A leucine on a loop, with two of a nanobody's binding loops gathered around it, marks the site on our target, the NTP pyrophosphohydrolase MazG putative catalytic core domain-containing protein.

Target sequence: MVENLNEIAKKAHDCAVRRGKISLIDEENNFHRDLLNEVAEVFNAEGKKSSHIEHFSDFEEELADVILVAMSTLNHFGSDIDALIKAKMDFNQIRND

Starting nanobody (VHH): ELQLVESGGGLVQAGGSLTVSCAASGFIFNVLAQGWSRQAPGKERELVAAINFAGIIQYADTVKGRFTISRDNAKNTLYLQMNSLKPEDTAMYYCAKGVREGYLFRLYWGQGTQVTVSG

Modelled complex:
């Protein structure tokens, strides 16, 4: 079964909220810092086997973390992620830069 | 303009129960999240409970299992049922709603309702 992007984002956001990383009604959530931290983990990742999940490298795991933080952020702002990604991909198909 | 009015606060003995309400009027469009924070004298405001548009619910660890957030969309009213109250729950309880305004997530707050737990 393939979940759409909105459902994946909801699950990622719910997890972040349950873990205390994000407050649903806090003006001072630092989404930029959260994303930067995950990008830094990608930079530091090696090609070795992930210690947390089977069948994936450490590098692949850190990339997944970046995706999930971004999707959680979009859910927090009430974005329609499937529509947003489609619109961005359509725009990219016709751009010249 | 979105206006929020809390009610239902009061004095209650430890171990008791109380329900506070938050009535909303005015512009109630694009609400992404709503919830309760509390502030005791000399302390910072802290999250108590929240629910968002997608059905995600959040509780502070200190109230899990004792407090329940709920909403009645037909009445534009948010509730907090507080059971097994402790003196440490004494605080001013504020209702909040987060709305999307353009590119911003903006938080609107009520004036608060006092809950005092004795014993």
């Amino acid at each position: 079964m393939v979940e759409n992007l909105n459902e994946i984002a909801k699950k990622a956001h719910d997890c972040a909220v349950r873990r205390g990383k994000i407050s649903l009604i806090d003006e001072e959530n630092n989404f930029h810092r959260d994303l930067l931290n995950e990008v830094a983990e990608v930079f530091n990742a090696e090609g070795k086997k992930s210690s947390h999940i089977e069948h994936f490298s450490d590098f692949e795991e850190e990339l997944a973390d970046v995706i999930l933080v971004a999707m959680s952020t979009l859910n927090h702002f009430g974005s329609d992620i499937d529509a947003l990604i489609k619109a961005k991909m359509d725009f990219n198909q016709i751009r010249n830069d | 303009e979105l206006q929020l009015v809390e009610s239902g606060g009061g004095l209650v003995q430890a171990g008791g129960s109380l329900t506070v309400s938050c009535a909303a009027s005015g512009f109630i469009f694009n609400v992404l999240a709503q919830g309760w924070s509390r502030q005791a004298p000399g302390k910072e405001r802290e999250l108590v409970a929240a629910i968002n548009f997608a059905g995600i619910i959040q509780y502070a660890d200190t109230v899990k299992g004792r407090f329940t957030i709920s909403r009645d969309n037909a009445k534009n009213t948010l509730y907090l049922q507080m059971n097994s109250l402790k003196p440490e729950d004494t605080a001013m309880y504020y209702c909040a709603k987060g709305v999307r305004e353009g590119y911003l997530f903006r938080l609107y707050w009520g004036q608060g309702t006092q809950v005092t737990v004795s014993g």

That leucine is target Leu24, and at the start it touches binder Ala33, Ala50, Asn52, Ile56 and Gln58. The binder also meets a target helix running through Lys10, Asp14 and Val17, and a patch around target Phe77. Numbering is sequential along each chain and follows no antibody scheme. Every structure and verdict here comes from prediction, with no affinity measured. Each trial edits the template, meaning the best binder so far.

In trial 1, do Phe53→Tyr and Gly98→Leu improve complementarity at the interface? Phe53, in CDR2, touches target Asn75 and Gly78, while Gly98, in CDR3, has no steady partner.

Result: Yes, predicted binding improves, and both edits enter the template. Leu98 reaches target Phe77, and Tyr53 keeps only Gly78. Elsewhere, binder Phe105 gains target Glu28, while binder Ala50 and Ala54 lose target Ile25 and Lys10, respectively. Covering an aromatic ring with leucine plausibly helps, though this trial cannot divide the credit.

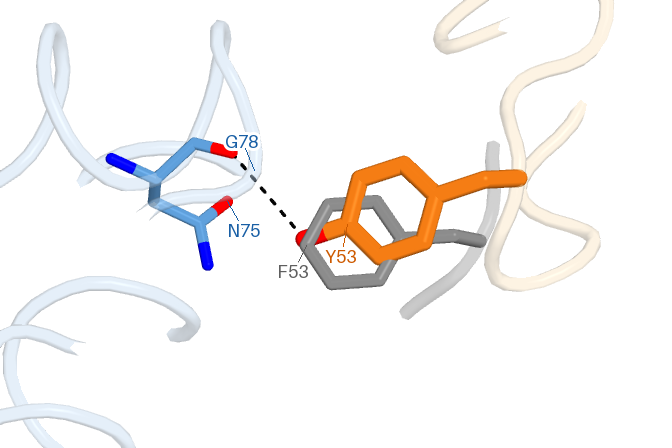
Phe53→Tyr beside target Asn75 and Gly78, with the old side chain gray, the new one orange and target residues blue. Only one of the repeated predictions is pictured each time, with dashes for its possible hydrogen bonds; the text counts only contacts that most of the models share.

Suppose trial 2 swaps in Ala33→Phe in CDR1 and Ile56→Asp in CDR2. Ala33 rests against target Leu24, and Ile56 now only grazes target Asp14 and Leu24. Would that be an upgrade?

Result: No, a large predicted downgrade. The binder can no longer be placed reliably. Phenylalanine may crowd target Leu24, aspartate may repel target Asp14, or both.

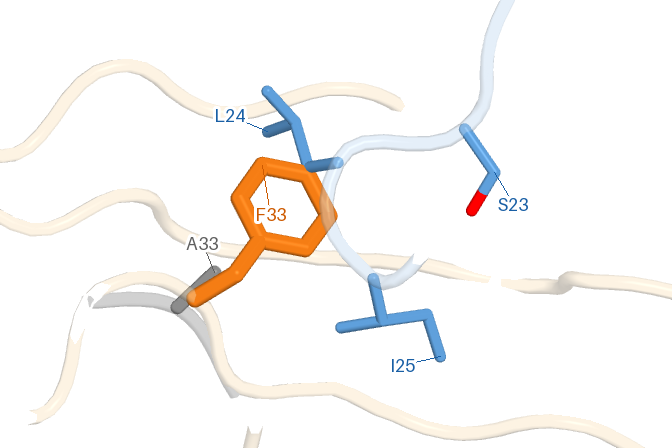
Ala33→Phe, laid onto the template's pose, near target Ser23, Leu24 and Ile25.

Would you expect Ile56→Tyr alone, in trial 3, to help the binder engage? It replaces the same light touch on target Asp14 and Leu24.

Result: No, it should hinder engagement severely. With no trustworthy pose there are no contacts to read, but the ring may be too bulky between the target's helix and loop.

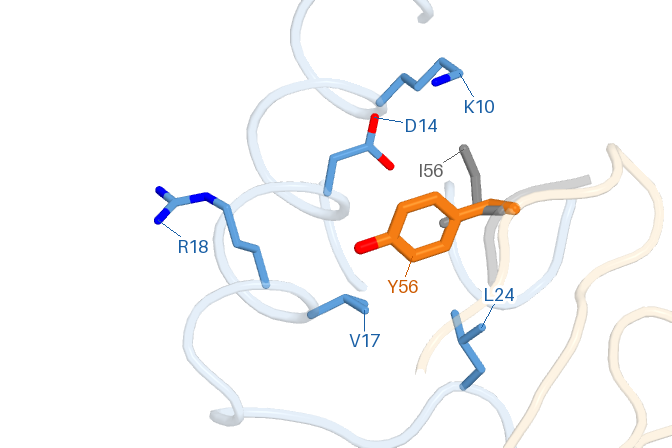
Ile56→Tyr, laid onto the template's pose, near target Asp14, Val17 and Leu24.

Is Leu107→Phe, in trial 4, tolerated without loss of affinity? This CDR3 leucine lies against target Glu27.

Result: No, predicted affinity is lost. Phe107 keeps that contact and adds target Ile25, but binder Phe105 loses target Glu28. The larger ring perhaps unsettles its CDR3 neighbour, so an added contact need not be a gain.

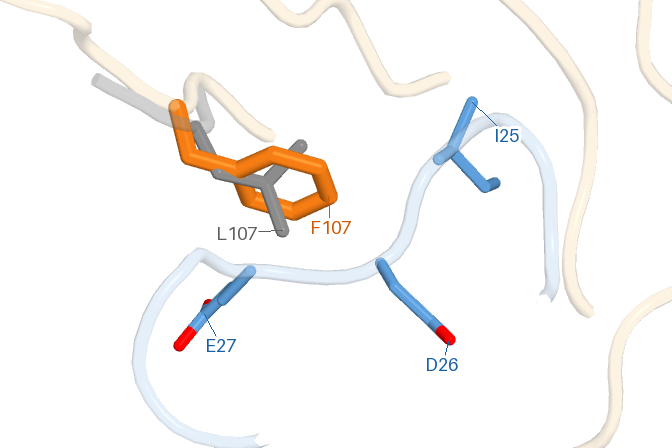
Leu107→Phe beside target Ile25, Asp26 and Glu27.

How would you categorise Ile56→Leu in trial 5: affinity-enhancing, affinity-reducing or affinity-neutral? The isoleucine still only brushes target Asp14 and Leu24.

Result: Affinity-enhancing in the prediction, and Leu56 joins the template. It settles against target Asp14, Val17 and Leu24. Leucine has the same size but branches farther from the backbone, which probably puts its methyl groups within better reach of this partly hydrophobic surface.

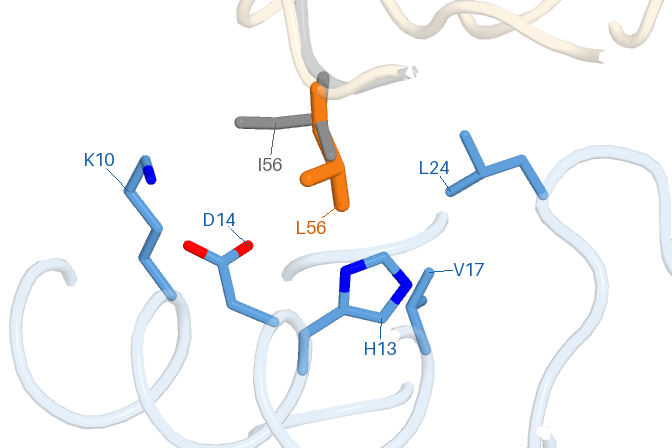
Ile56→Leu among target Lys10, His13, Asp14, Val17 and Leu24.

In trial 6, do the CDR3 edits Ala96→Ser and Phe105→Arg improve complementarity? Ala96 skims target Ile25, and Phe105 leans on target Phe77.

Result: No, predicted binding worsens greatly. Ser96 still skims Ile25. Arg105 stays against target Phe77 and hydrogen-bonds to its backbone and to target Ser79. Binder Gln58 and Arg100 also gain contacts, but binder Tyr53 loses target Gly78 and the hydrogen bond it now makes in the template to target Asn75's backbone. The new polar contacts may be poor compensation for an aromatic ring, though neither edit is isolated.

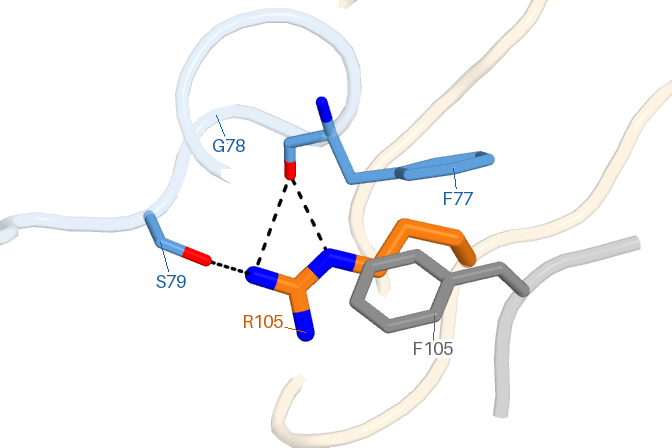
Phe105→Arg beside target Phe77, Gly78 and Ser79.

Suppose trial 7 brings in Ala54→Glu and Phe105→Tyr. Ala54, in CDR2, scarcely reaches target Lys10, and Phe105 rests on target Phe77. Is that an upgrade?

Result: Yes, a predicted upgrade, and the template takes both. Glu54 lies along target Lys10 and hydrogen-bonds to target Asn75, while Tyr105 touches target Glu28 as well as Phe77. Either the longer polar reach at 54 or the extended ring at 105 could be responsible.

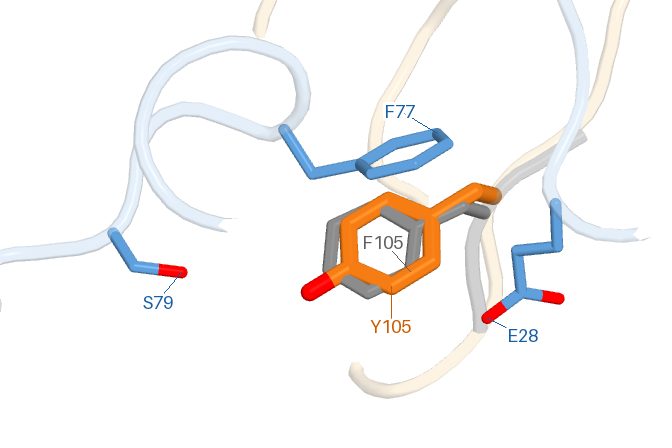
Phe105→Tyr beside target Glu28, Phe77 and Ser79.

Would you expect Leu32→Met with Ala33→Phe to help in trial 8? These CDR1 residues touch target Phe77 and Leu24, respectively.

Result: No, they should hinder engagement badly. No dependable complex emerges. Phe33 is common to this trial and trial 2, which suggests crowding at target Leu24, although it is not tested alone.

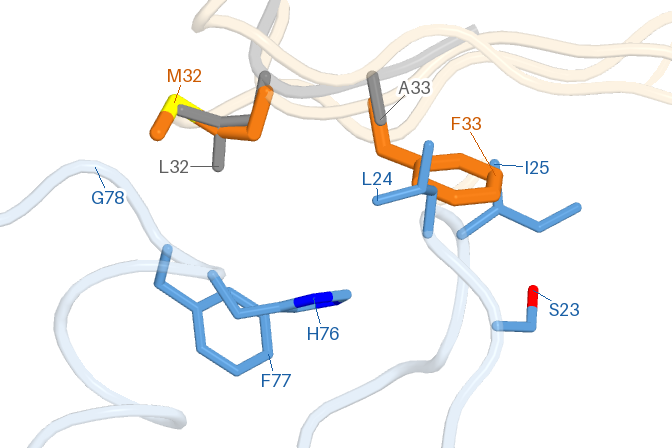
Leu32→Met and Ala33→Phe, laid onto the template's pose, near target Leu24 and Phe77.

Are Gly35→Ile and Leu56→Tyr tolerated in trial 9? Gly35, in CDR1, hardly meets target Ile25, while Leu56 contacts target Asp14, Val17 and Leu24.

Result: No, predicted affinity falls sharply. Tyr56 keeps those partners, and binder Ile35, Leu98 and Trp109 gather on target Ile25 as framework Leu47 leaves it. Binder Gln58 trades its packing against target Val17 and its hydrogen bond to target Ile22's backbone for a bond to Val17's backbone. Added bulk at either position may shift how the binder sits.

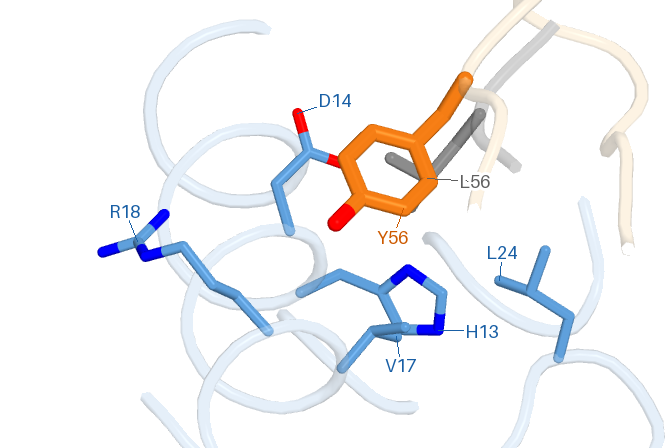
Leu56→Tyr among target His13, Asp14, Val17, Arg18 and Leu24.

Is Leu98→Val, in trial 10, affinity-enhancing, affinity-reducing or affinity-neutral? Leu98 presses against target Phe77.

Result: Affinity-reducing, as modelled. Val98 touches target Ile25 instead. Valine is probably too short to reach Phe77, which supports a role for Leu98 in trial 1.

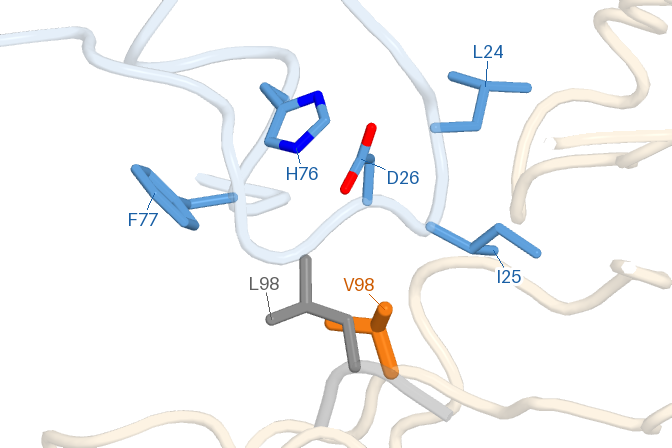
Leu98→Val near target Leu24, Ile25 and Phe77.

In trial 11, does Leu32→Asn improve complementarity? Leu32 is another binder residue resting on target Phe77.

Result: No, predicted binding becomes much worse. Asn32 still touches Phe77, and both it and binder Tyr105 hydrogen-bond to that residue's backbone. Burying an amide means stripping away its water, and the new bonds probably cannot repay both that cost and the lost hydrophobic cover.

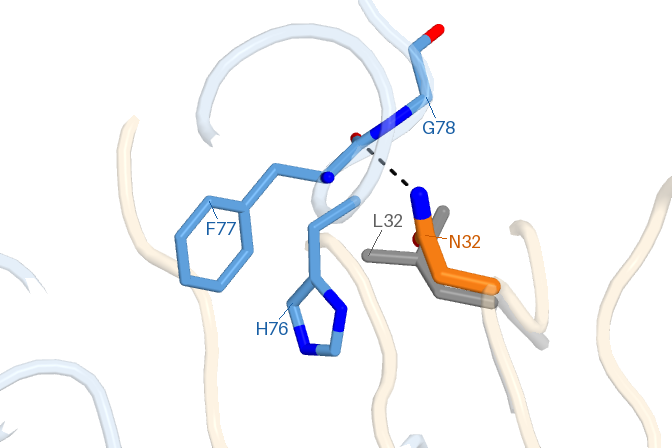
Leu32→Asn beside target His76, Phe77 and Gly78.

Suppose trial 12 swaps in Gly35→Tyr and Ala96→Phe, where both old residues just graze target Ile25. Would binding get an upgrade?

Result: No, a steep predicted downgrade. The binder's placement becomes uncertain. A faint contact need not mean spare room, and these rings may crowd the target loop or the nanobody itself.

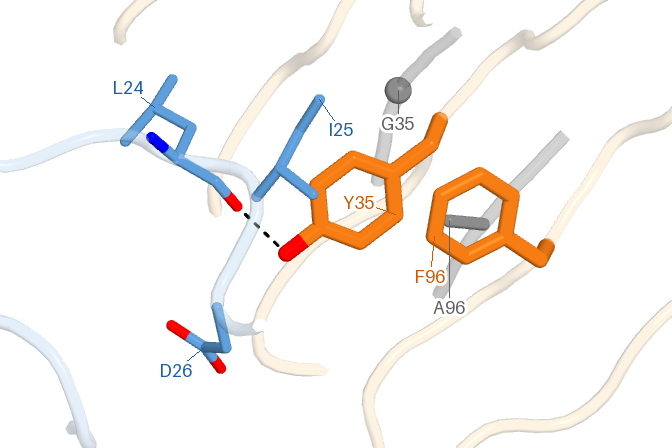
Gly35→Tyr and Ala96→Phe near target Leu24, Ile25 and Asp26.

Would you expect Ala33→Thr in CDR1 and Asn52→Arg in CDR2 to help in trial 13? Both old residues flank target Leu24.

Result: No, they should strongly hinder engagement. The prediction settles on no convincing arrangement. Both edits enlarge side chains around target Leu24, so either may take space it needs.

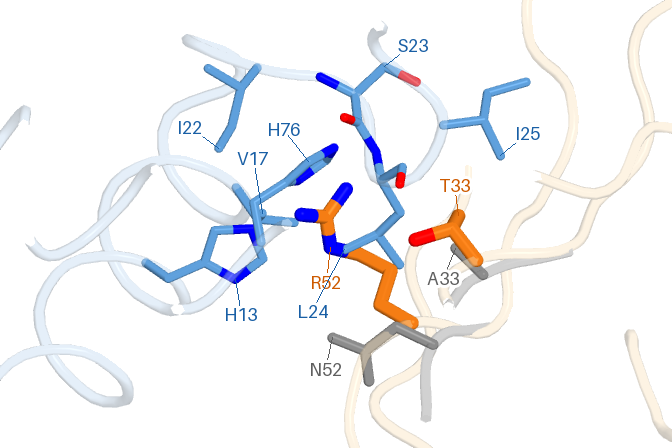
Ala33→Thr and Asn52→Arg, laid onto the template's pose, near target His13, Val17 and Leu24.

Are Glu54→Gln and Tyr105→Phe tolerated without loss of affinity in trial 14? Glu54 meets target Lys10 and Asn75, and Tyr105 meets target Glu28 and Phe77.

Result: Yes, with predicted affinity about unchanged, so the template stays. Gln54 keeps the Lys10 contact and the Asn75 hydrogen bond, while Phe105 keeps only Phe77. Neither the charge at 54 nor the hydroxyl at 105 seems essential.

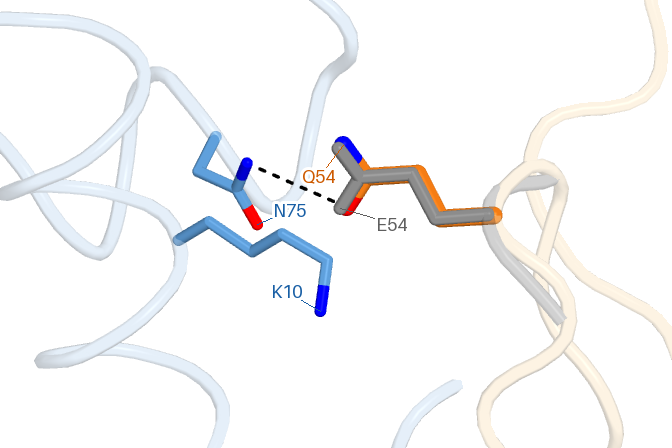
Glu54→Gln beside target Lys10 and Asn75.

How would you categorise Glu54→Val in trial 15: enhancing, reducing or neutral? The glutamate runs alongside target Lys10 and hydrogen-bonds to target Asn75.

Result: Strongly affinity-reducing in the prediction. Val54 holds no lasting contact with the target. Set beside glutamine, this suggests that the position needs length and a polar tip.

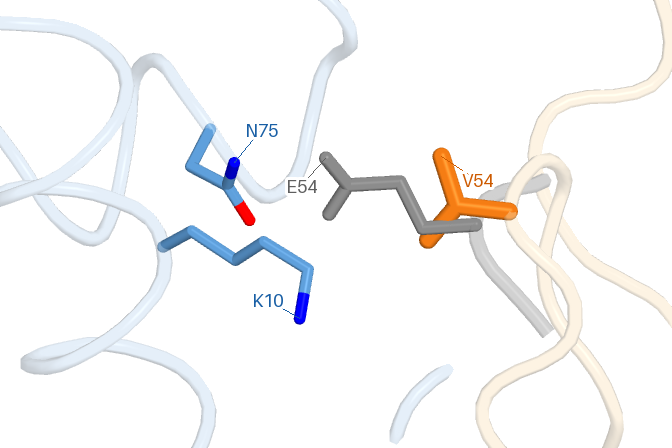
Glu54→Val beside target Lys10 and Asn75.

In trial 16, do Glu54→Gln and Leu107→Thr improve complementarity? Glu54 engages target Lys10 and Asn75, and Leu107 touches target Glu27.

Result: No, predicted binding is essentially unchanged, and the template stands. Both new residues preserve those contacts. A smaller, more polar side chain seems adequate beside the charged target Glu27.

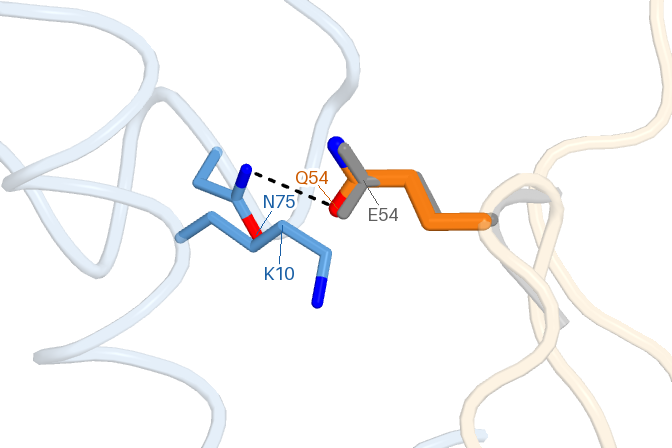
Glu54→Gln with target Lys10 and Asn75.

Suppose trial 17 makes the reversal Tyr53→Phe. Tyr53 touches target Gly78 and hydrogen-bonds to both the backbone and side chain of target Asn75. Would that be an upgrade?

Result: No, more of a wash in the prediction, and the template keeps tyrosine. Phe53 holds Gly78 without the hydrogen bonds, so they apparently add little. That points again to Leu98 as the likelier source of the gain in trial 1.

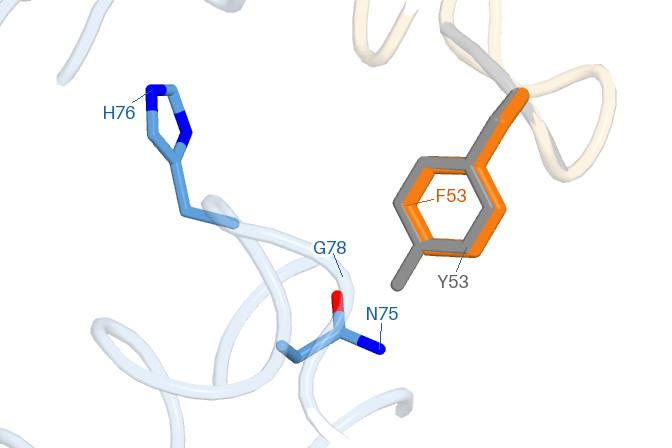
Tyr53→Phe beside target Asn75, His76 and Gly78.

Would you expect Tyr105→Val with Leu107→Thr to help in trial 18? Tyr105 spans target Glu28 and Phe77, and Leu107 meets target Glu27.

Result: No, they should hinder engagement. Val105 retains only Phe77, Thr107 retains Glu27, and binder Arg100 gains a hydrogen bond to target Phe77's backbone. Since Thr107 is tolerated in trial 16, the missing ring at 105 is the likelier cause.

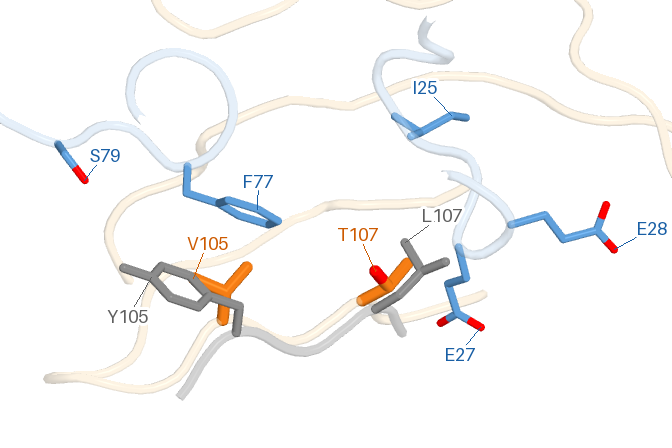
Tyr105→Val and Leu107→Thr near target Glu27, Glu28 and Phe77.

The best design overall is the template left by trial 7, carrying Phe53→Tyr, Ala54→Glu, Ile56→Leu, Gly98→Leu and Phe105→Tyr. It is predicted to bind far better than the start, and its interface is modelled with confidence.

Final sequence: ELQLVESGGGLVQAGGSLTVSCAASGFIFNVLAQGWSRQAPGKERELVAAINYEGLIQYADTVKGRFTISRDNAKNTLYLQMNSLKPEDTAMYYCAKLVREGYLYRLYWGQGTQVTVSG

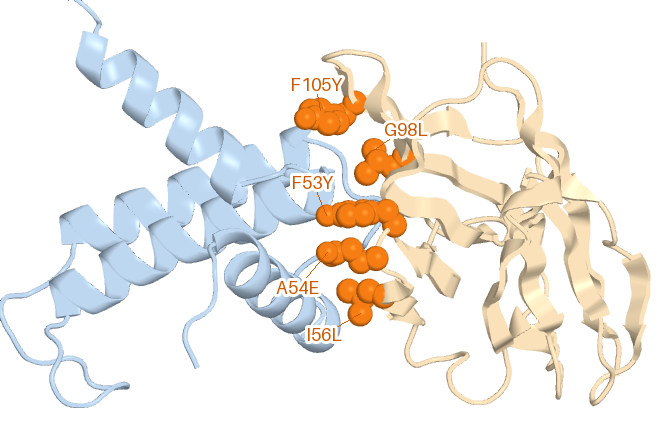
The whole final complex, with the target pale blue, the binder pale orange and side chains that differ from the start as orange spheres.

So what does this target want from a binder? Around target Phe77, the predictions favor hydrophobic cover: leucines at binder positions 32 and 98, and an aromatic ring at 105. Against target Asp14, Val17 and Leu24 they favor leucine at 56, with binder Gln58, never edited here, hydrogen-bonding to the target loop's backbone. Toward target Lys10 and Asn75 they favor a long polar side chain at 54, either glutamate or glutamine. Binder position 53 accepts phenylalanine or tyrosine, and 107 appears to accept leucine or threonine.

The predictions disfavor asparagine at binder position 32, valine at 54 or 98, tyrosine at 56 and phenylalanine at 107. On the weaker evidence of paired edits, they also favor keeping binder Ala33, Gly35, Asn52 and Ala96 no larger than they are, leaving room for target Leu24 and Ile25.